Q: The target is the bacterial UPF0162 protein HI_1558: MKYYRRALYDKFVHFYLVISDDGSSEAQLRGKMGGLVRKARKKISPDWPKEEQIHQLLQLFYGDWGFHCDPEDYFYARNLYLPYVFEHRQGMPVTLGAMVFYLAEALDLPIYPVNFPTQLILRAEVRDEVAFIDPWDGTYISQEKLQQLYEGAFGFGAKIQPEELDRADLSLLYSRFEQLAKNALIREEHNDMAYHYIKNLMITDAENPYHIRDRGLVLAQMGAYPSALKDLEFFVEHCPKDPTAAFIRTQLLELKGEINKDTFPLH

The starting binder is a nanobody, numbered sequentially along its chain: QVQLVESGGGLVRTGGSLRLSCAASGSIRGSSIFKWYRQAPGLQREWIATILSTGKVYYASSVEGRFTGSRENEETVYLYLNNLEPEDTAVYYCEVAITDTGEIYWGQGTQVTVSS

Predicted structure:
């Protein structure tokens, strides 16, 4: 499968442009990686073995350029905002992984994203071997560690399927990012940003029950209780066995109580 | 839907040790990252440690070398508190983040009291 280096990065650009409602930064954000590619090409010789080029790229990105995840606060939504990532050299594994993938493809290095069931990782394909890279800090992950992660999530004795370590389907990575971004904005009560982003996602996917659920949660946080009730009822009706359904039913009860309070003071 | 329960706190003398546990109940889909925080009376909450899904642990400088974090599985982590000092007296909280969805959950905390 051939990847385009911009496909994943452009998703983060689009995300930021939608939530900031600021088109003036588009050209700068799309061009930022070009500058980093030029710097990498000055430091990394194409004549070196691929293993050495990969090692030097990871040292450059995570070391010299200082891109990192802050273990205290990497989970905040601002770590998804490309201007913040470039200014502070700080992001989430998903943003840093997309940038490493961009650089690797631009340098013709065989690094690819992997949609591992528990987390995003990268794979390096050098000669007859595959190695896995943690986008958190650019360190290699052993097969034994990957198996431990898998068993931790799916139970002792669970076996990694070969396709779960293959080059990722970009559409699955997009879905993972979109849910992560929605949850971060909702959790931090960035309601205007969250609403705007969800509406944008729904342009091509209007009946997606998870978008409707998340719109309902945002509407509830904004005090639009009748509209929130409608959205959350839709979700529970269409996805009654989803793991979040119990939480959503609790929200429905609270919303019904709020609507009843509003009917008393209508005099 | 994930509930966290911290345990293992208590009263201990200066120089003593405790093991705190944090266990998640309910469904955790995907990998989890746990953090430990503490809050002493009248002070702001202080980050102590982050335990990645890979088992790698990061520590605040105030506790590095004395505290050790570990992970049993995707749902349970520990914090070993060694060489405790009165300044370590606080309520200790755990937080879990589900990396796939970005959901964050907190526990109610467990009290650690270090006497002289």
């Amino acid at each position: 499968m051939k990847y385009y280096r911009r496909a994943l990065y452009d998703k983060f650009v689009h995300f930021y442009l939608v939530i900031s409602d600021d088109g003036s930064s588009e050209a700068q954000l799309r061009g930022k990686m070009g500058g980093l590619v030029r710097k990498a090409r000055k430091k990394i010789s194409p004549d070196w073995p691929k293993e050495e080029q990969i090692h030097q790229l990871l040292q450059l990105f995570y070391g010299d350029w200082g891109f990192h995840c802050d273990p205290e606060d990497y989970f905040y939504a601002r770590n998804l905002y490309l201007p913040y990532v470039f200014e502070h050299r700080q992001g989430m594994p998903v943003t840093l992984g997309a940038m490493v993938f961009y650089l690797a493809e631009a340098l013709d290095l065989p690094i690819y994203p992997v949609n591992f069931p528990t987390q995003l990782i990268l794979r390096a394909e050098v000669r007859d071997e595959v190695a896995f890279i943690d986008p958190w800090d650019g360190t290699y992950i052993s097969q034994e560690k990957l198996q431990q992660l898998y068993e931790g999530a799916f139970g002792f004795g669970a076996k990694i399927q070969p396709e779960e370590l293959d080059r990722a389907d970009l559409s699955l990575l997009y879905s993972r990012f979109e849910q992560l971004a929605k949850n971060a904005l909702i959790r931090e009560e960035h309601n205007d940003m969250a609403y705007h982003y969800i509406k944008n996602l729904m342009i091509t996917d209007a009946e997606n029950p998870y978008h409707i659920r998340d719109r309902g949660l945002v509407l509830a946080q904004m005090g639009a209780y009748p509209s929130a009730l409608k959205d959350l009822e839709f979700f529970v009706e269409h996805c009654p066995k989803d793991p979040t359904a119990a939480f959503i039913r609790t929200q429905l009860l609270e919303l019904k109580g709020e609507i009843n309070k509003d009917t008393f003071p209508l005099h | 839907q994930v509930q966290l329960v911290e345990s293992g706190g208590g009263l201990v003398r200066t120089g003593g040790s405790l093991r705190l546990s944090c266990a998640a109940s309910g469904s955790i889909r995907g990998s989890s990252i746990f953090k430990w925080y503490r809050q002493a009376p009248g002070l702001q909450r202080e980050w102590i440690a982050t335990i990645l899904s890979t088992g790698k642990v990061y520590y605040a400088s105030s506790v590095e070398g004395r505290f050790t974090g570990s992970r049993e599985n995707e749902e349970t982590v520990y914090l070993y508190l060694n060489n405790l000092e009165p300044e370590d007296t606080a309520v200790y909280y755990c937080e879990v983040a589900i990396t796939d969805t970005g959901e964050i959950y907190w526990g109610q905390g467990t009290q650690v009291t270090v006497s002289s």

A: All structures and outcomes here are computed predictions, not measurements.

Q: With the starting design as the reference, what does Lys56Met do to the binder's predicted affinity?

A: It lowers it. Lys56, in CDR2, forms a salt bridge with the target's Asp137, which uncharged methionine only brushes. A backbone hydrogen bond between binder Ser31 and target Thr118 also disappears. The positive charge probably matters here.

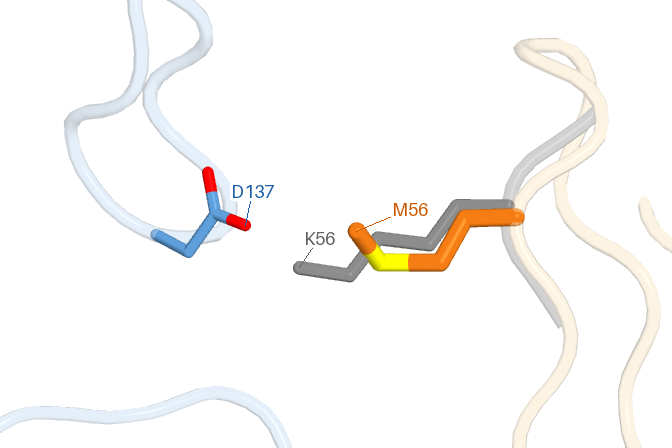
Lys56Met beside Asp137, with the old side chain gray, the new one orange and target residues blue. In every panel, a dashed line is a polar contact in that particular model; the text goes by what most predictions agree on, which may be fewer bonds.

Q: Is Thr101His predicted to be better, worse or a tie?

A: A tie. This CDR3 residue bonds to the target's Asn183 through its backbone, which histidine does equally well. Binder Glu74 loses touch with target Ala153, and binder Thr99 loses its hydrogen bond to target Thr118, at no evident cost.

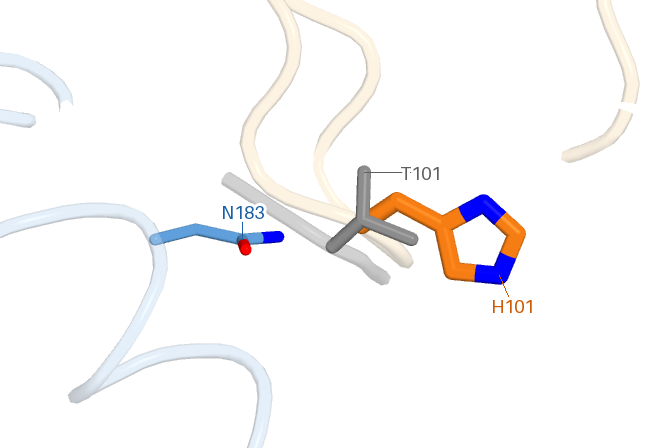
Thr101His beside the target's Asn183.

Q: Could Gly30Ser cost the binder some of its modelled grip?

A: No, the predicted grip stays about as before. Gly30, in CDR1, grazes the target's Pro117, Thr118 and Ala153. Serine adds a hydrogen bond to the Thr118 backbone, while binder Ala97 stops resting against target Phe75. A new hydrogen bond need not bring a net gain.

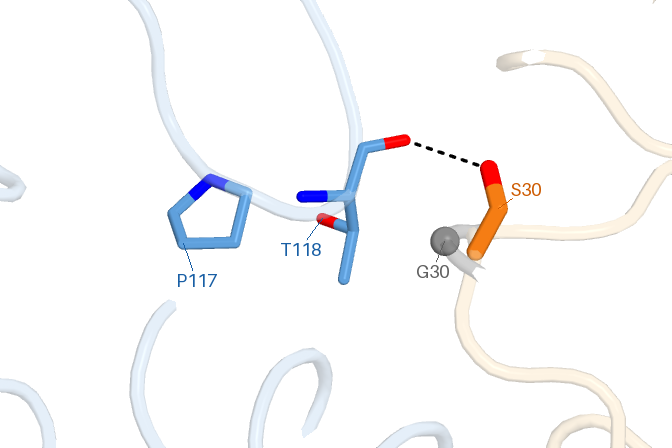
Gly30Ser near the target's Pro117 and Thr118.

Q: What does Glu103Ile do to the computed affinity?

A: Nothing meaningful. Glu103, in CDR3, only skims the target's Phe75, Asn183, Arg187 and Thr244, and isoleucine skims just Asn183. The same Glu74 and Thr99 contacts lapse as with Thr101His. This peripheral side chain seems to contribute little.

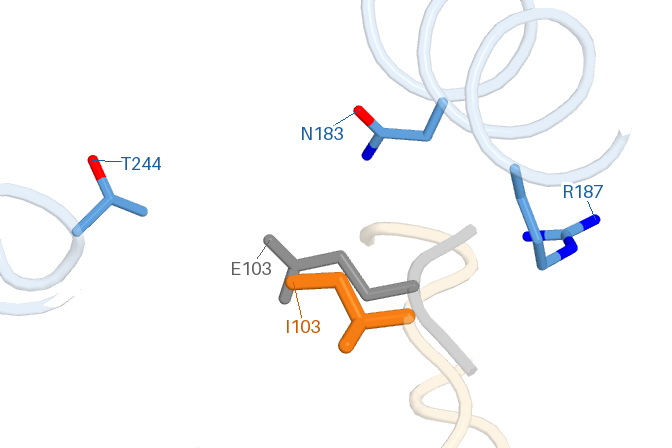
Glu103Ile near the target's Asn183, Arg187 and Thr244.

Q: How does Ala97Gly rate in the predictions: better, worse or tied?

A: Better, and it becomes the reference. Ala97, in CDR3, leans on the target's Phe75, whereas glycine hardly reaches it. Binder Ser31 gains a hydrogen bond to target Thr118, and binder Glu74 leaves target Ala153. Removing the methyl group may let the loop settle differently, though the contacts give no clear explanation.

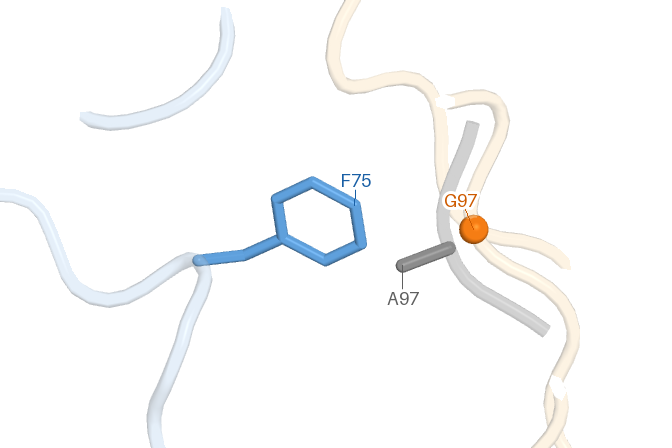
Ala97Gly beside the target's Phe75.

Q: Could Arg29Asp + Leu52Val weaken the predicted hold?

A: Yes, the modelled hold loosens. Position 29, in CDR1, has no lasting contact with the target either way. In CDR2, valine still meets the target's Trp136 as leucine does, and binder Ser31 gains contact with target Gln119. The charge reversal or the shorter hydrophobic side chain could be responsible, but the trial cannot separate them.

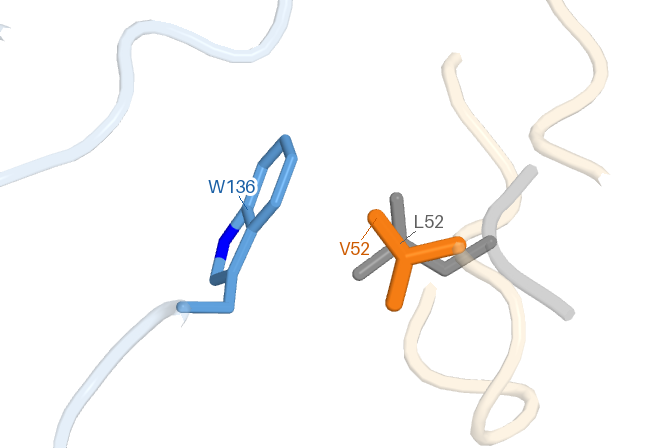
Leu52Val beside the target's Trp136.

Q: What happens to the predicted affinity with Asp100Asn?

A: It holds steady. Asp100, in CDR3, gives up a salt bridge with the target's Arg176, and neutral asparagine instead hydrogen-bonds to the backbone of target Pro117. One polar interaction plausibly makes up for the other.

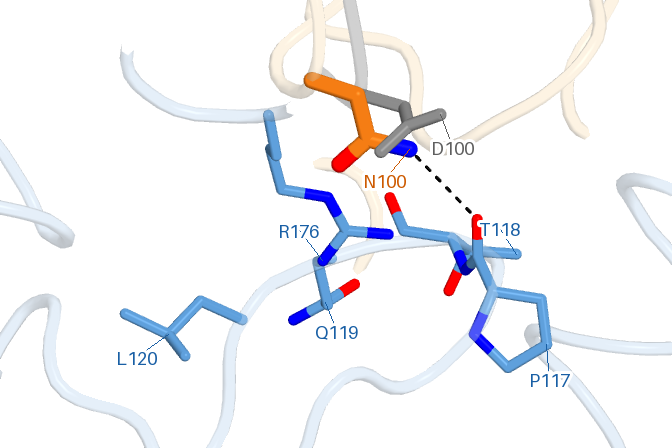
Asp100Asn among the target's Pro117, Thr118, Gln119 and Arg176.

Q: Better, worse or a tie: what is predicted for Val57Thr + Thr99Glu?

A: Better, and both replacements join the reference. Position 57, in CDR2, makes no persistent target contact before or after. In CDR3, Thr99 lightly touches the target's Tyr74, Phe75, Thr118, Gln119 and Leu180; glutamate is similarly light, trading Tyr74 for Pro93. The clearer change is at binder Lys56, which adds a salt bridge with target Asp134 and a hydrogen bond to target Thr139. That may explain the gain, but neither replacement can be credited alone.

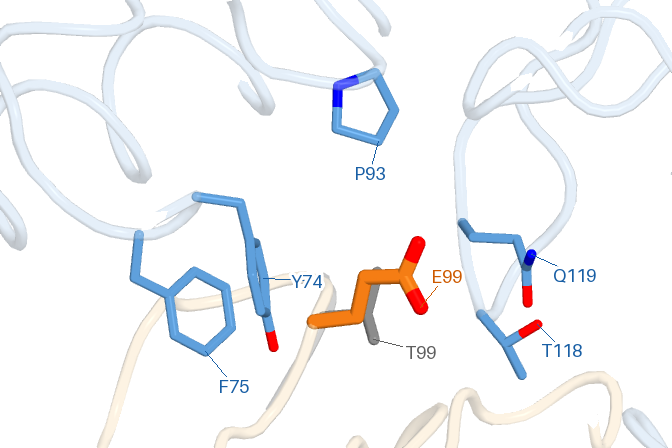
Thr99Glu among the target's Tyr74, Phe75, Pro93, Thr118 and Gln119.

Q: Might Gly30Tyr + Thr50Met cost the binder any computed grip?

A: Yes, the predicted grip is far weaker. Tyr30 only grazes the target's Pro117 and Thr118. Thr50, in CDR2, sits against target Pro71 and hydrogen-bonds to its backbone; methionine loses that bond while spreading onto target Tyr74 and Trp136. Binder Ser31 and Lys35 gain bonds to the target's backbone, yet these do not rescue the design. The lost threonine bond or the added bulk at either site may be to blame.

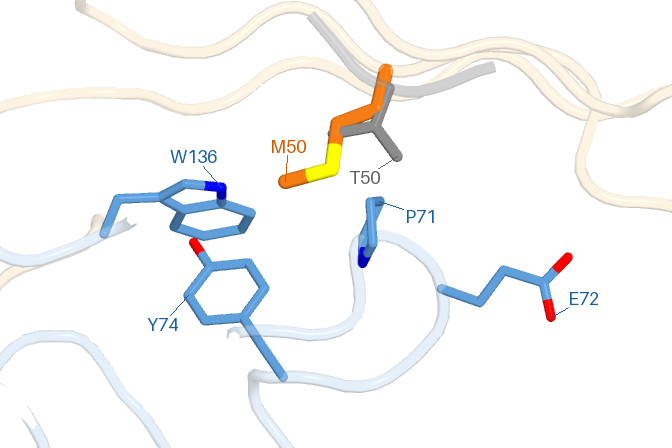
Thr50Met among the target's Pro71, Glu72, Tyr74 and Trp136.

Q: What does Gly102Glu do to the modelled affinity?

A: It lowers it. Gly102, in CDR3, bonds through its backbone to the target's Arg187. Glutamate keeps that bond, adds a salt bridge with Arg187 and presses against target Phe75, Met92 and Leu180, while binder Tyr58 loses its packing with target Trp136. Placing a charge among hydrophobic residues, or losing glycine's flexibility, may cost more than the salt bridge returns.

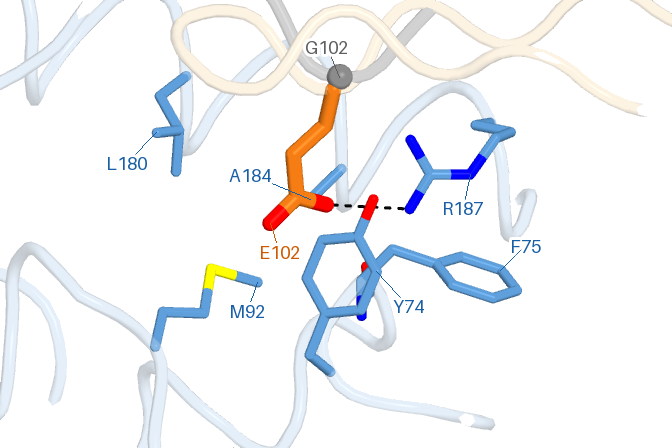
Gly102Glu among the target's Phe75, Met92, Leu180 and Arg187.

Q: Does Thr54Leu + Ile104Val come out better, worse or tied in the predictions?

A: Tied. In CDR2, Thr54's backbone hydrogen bond to the target's Lys145 gives way to leucine nestling against target Ile141, Lys145 and Leu149. In CDR3, valine keeps isoleucine's contacts with target Phe75 and Arg187. Hydrophobic contact may offset the lost bond, though only the pair's combined effect is known.

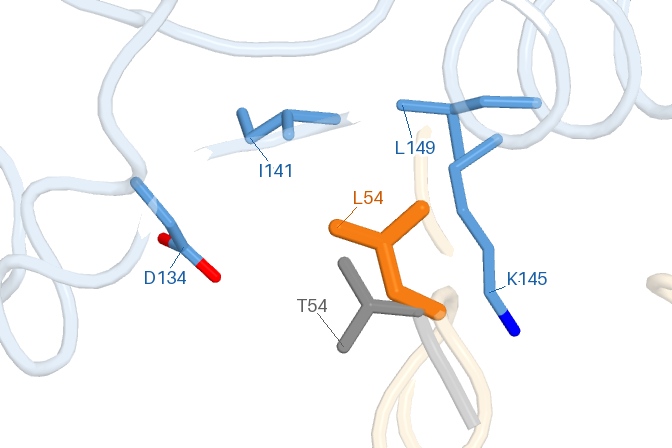
Thr54Leu near the target's Asp134, Ile141, Lys145 and Leu149.

Q: Could Gly30Asp loosen the predicted grip?

A: Yes, it loosens in the model. Glycine skirts the target's Thr118 and Ala153, and aspartate adds only a faint touch of Pro117. Since serine is tolerated here on the starting design, the trouble may be a charge with no partner rather than simply having a side chain.

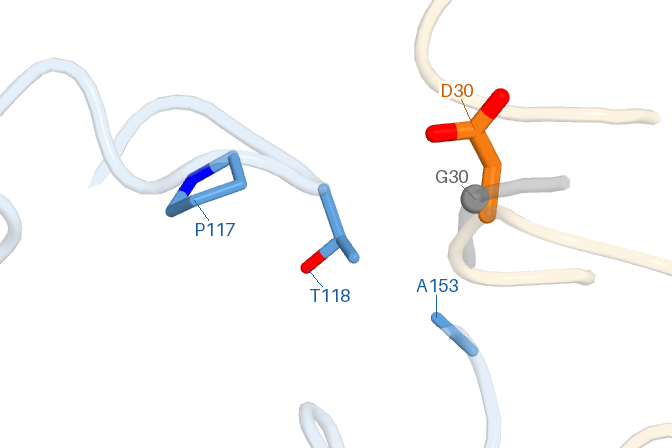
Gly30Asp near the target's Pro117, Thr118 and Ala153.

Q: What effect does Ser31Gly have on the computed affinity?

A: It raises it, making this the new reference. Ser31, in CDR1, hydrogen-bonds to the target's Thr118 and Gln119, while glycine merely brushes Thr118. Binder Gln1, in the framework, gains contact with target Phe247. Losing hydrogen bonds does not explain a gain; perhaps a more flexible loop lets the nanobody seat better.

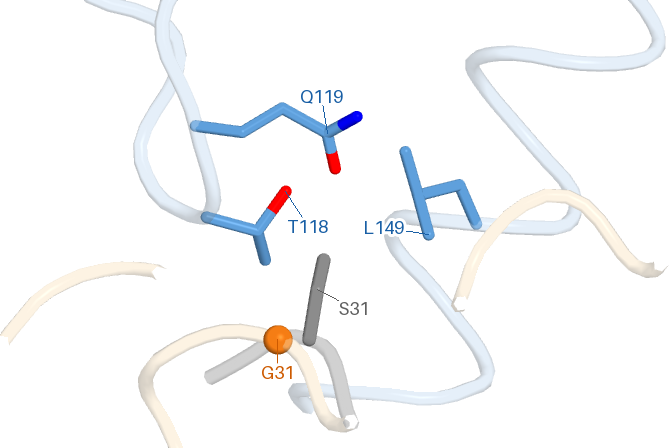
Ser31Gly near the target's Thr118, Gln119 and Leu149.

Q: Is the prediction for Glu99His better, worse or a tie?

A: Worse. In the reference, Glu99 lies against the target's Gln119. Histidine keeps that contact, meets target Pro93 and hydrogen-bonds to target Tyr74. Binder Ile33 and Asp100 also gain packing with target Phe75 and Arg176, respectively. The richer contacts do not account for the loss; the ring may fit poorly, or the negative charge may be useful.

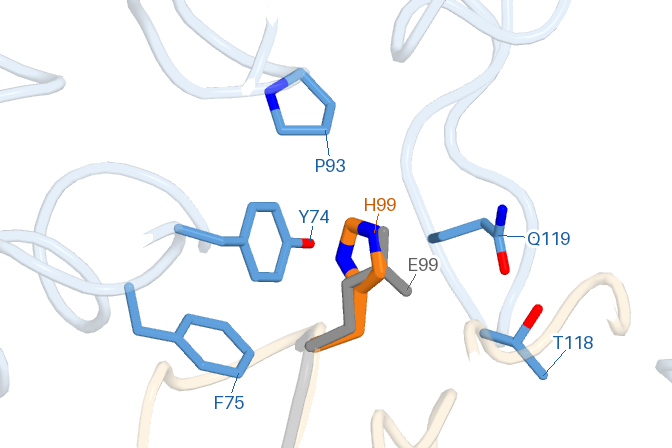
Glu99His among the target's Tyr74, Phe75, Pro93, Thr118 and Gln119.

Q: Could Ser53Phe take away some of the modelled grip?

A: Yes, the predicted grip weakens. Ser53, in CDR2, hydrogen-bonds to the target's Gln119. Phenylalanine lies against Gln119 and target Leu149 but cannot make that bond, which suggests this spot suits a small polar side chain better than a large ring.

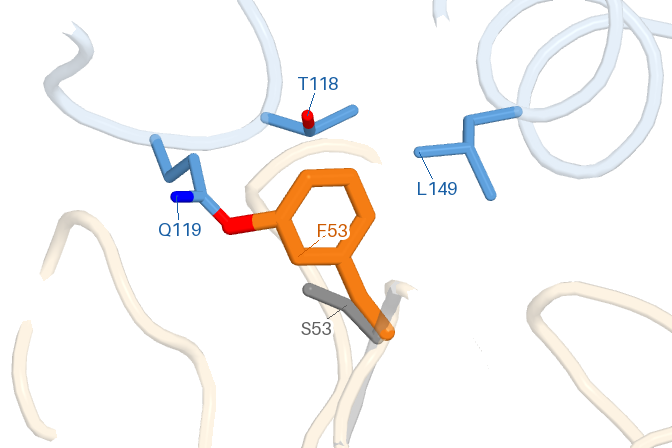
Ser53Phe near the target's Thr118, Gln119 and Leu149.

Q: Which design is best overall?

A: The one carrying Ser31Gly + Val57Thr + Ala97Gly + Thr99Glu. It is predicted to be far better than the start, with a confidently modelled interface.

Its sequence is: QVQLVESGGGLVRTGGSLRLSCAASGSIRGGSIFKWYRQAPGLQREWIATILSTGKTYYASSVEGRFTGSRENEETVYLYLNNLEPEDTAVYYCEVGIEDTGEIYWGQGTQVTVSS

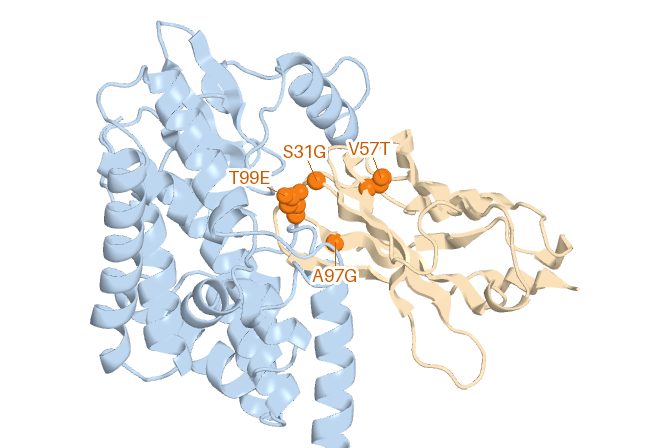
The whole final complex, with the target pale blue, the binder pale orange and side chains that differ from the start as orange spheres.

Q: What does this target want from a binder?

A: The predictions favor a CDR2 with a positive side chain at 56, facing the target's Asp134, Asp137 and Thr139, and a small hydrogen-bonding one at 53 for target Gln119. Binder Thr50, Leu52 and Tyr58 cover target Pro71 and Trp136, although the evidence for keeping Thr50 and Leu52 comes only from paired replacements. Binder Ile33, Lys35 and Trp47 complete the patch around target Pro71, Glu72 and Tyr74, but their needs are untested.

In CDR3, the backbone at 101 and 102 holds target Asn183 and Arg187, and a branched hydrophobic residue at 104 meets target Phe75 and Arg187. Position 100 accepts aspartate or asparagine, and 101 and 103 tolerate the replacements tried. Glutamate is preferred to histidine at 99, and glycine is favored at 97, at 102 and at CDR1 position 31.

The predictions argue against methionine at 56, phenylalanine at 53, acidic residues at 30 or 102, and tyrosine at 30 combined with methionine at 50. Extra contacts alone are a poor guide here: several variants gain them and fare worse, while trimming Ser31 or Ala97 to glycine improves the predicted binding.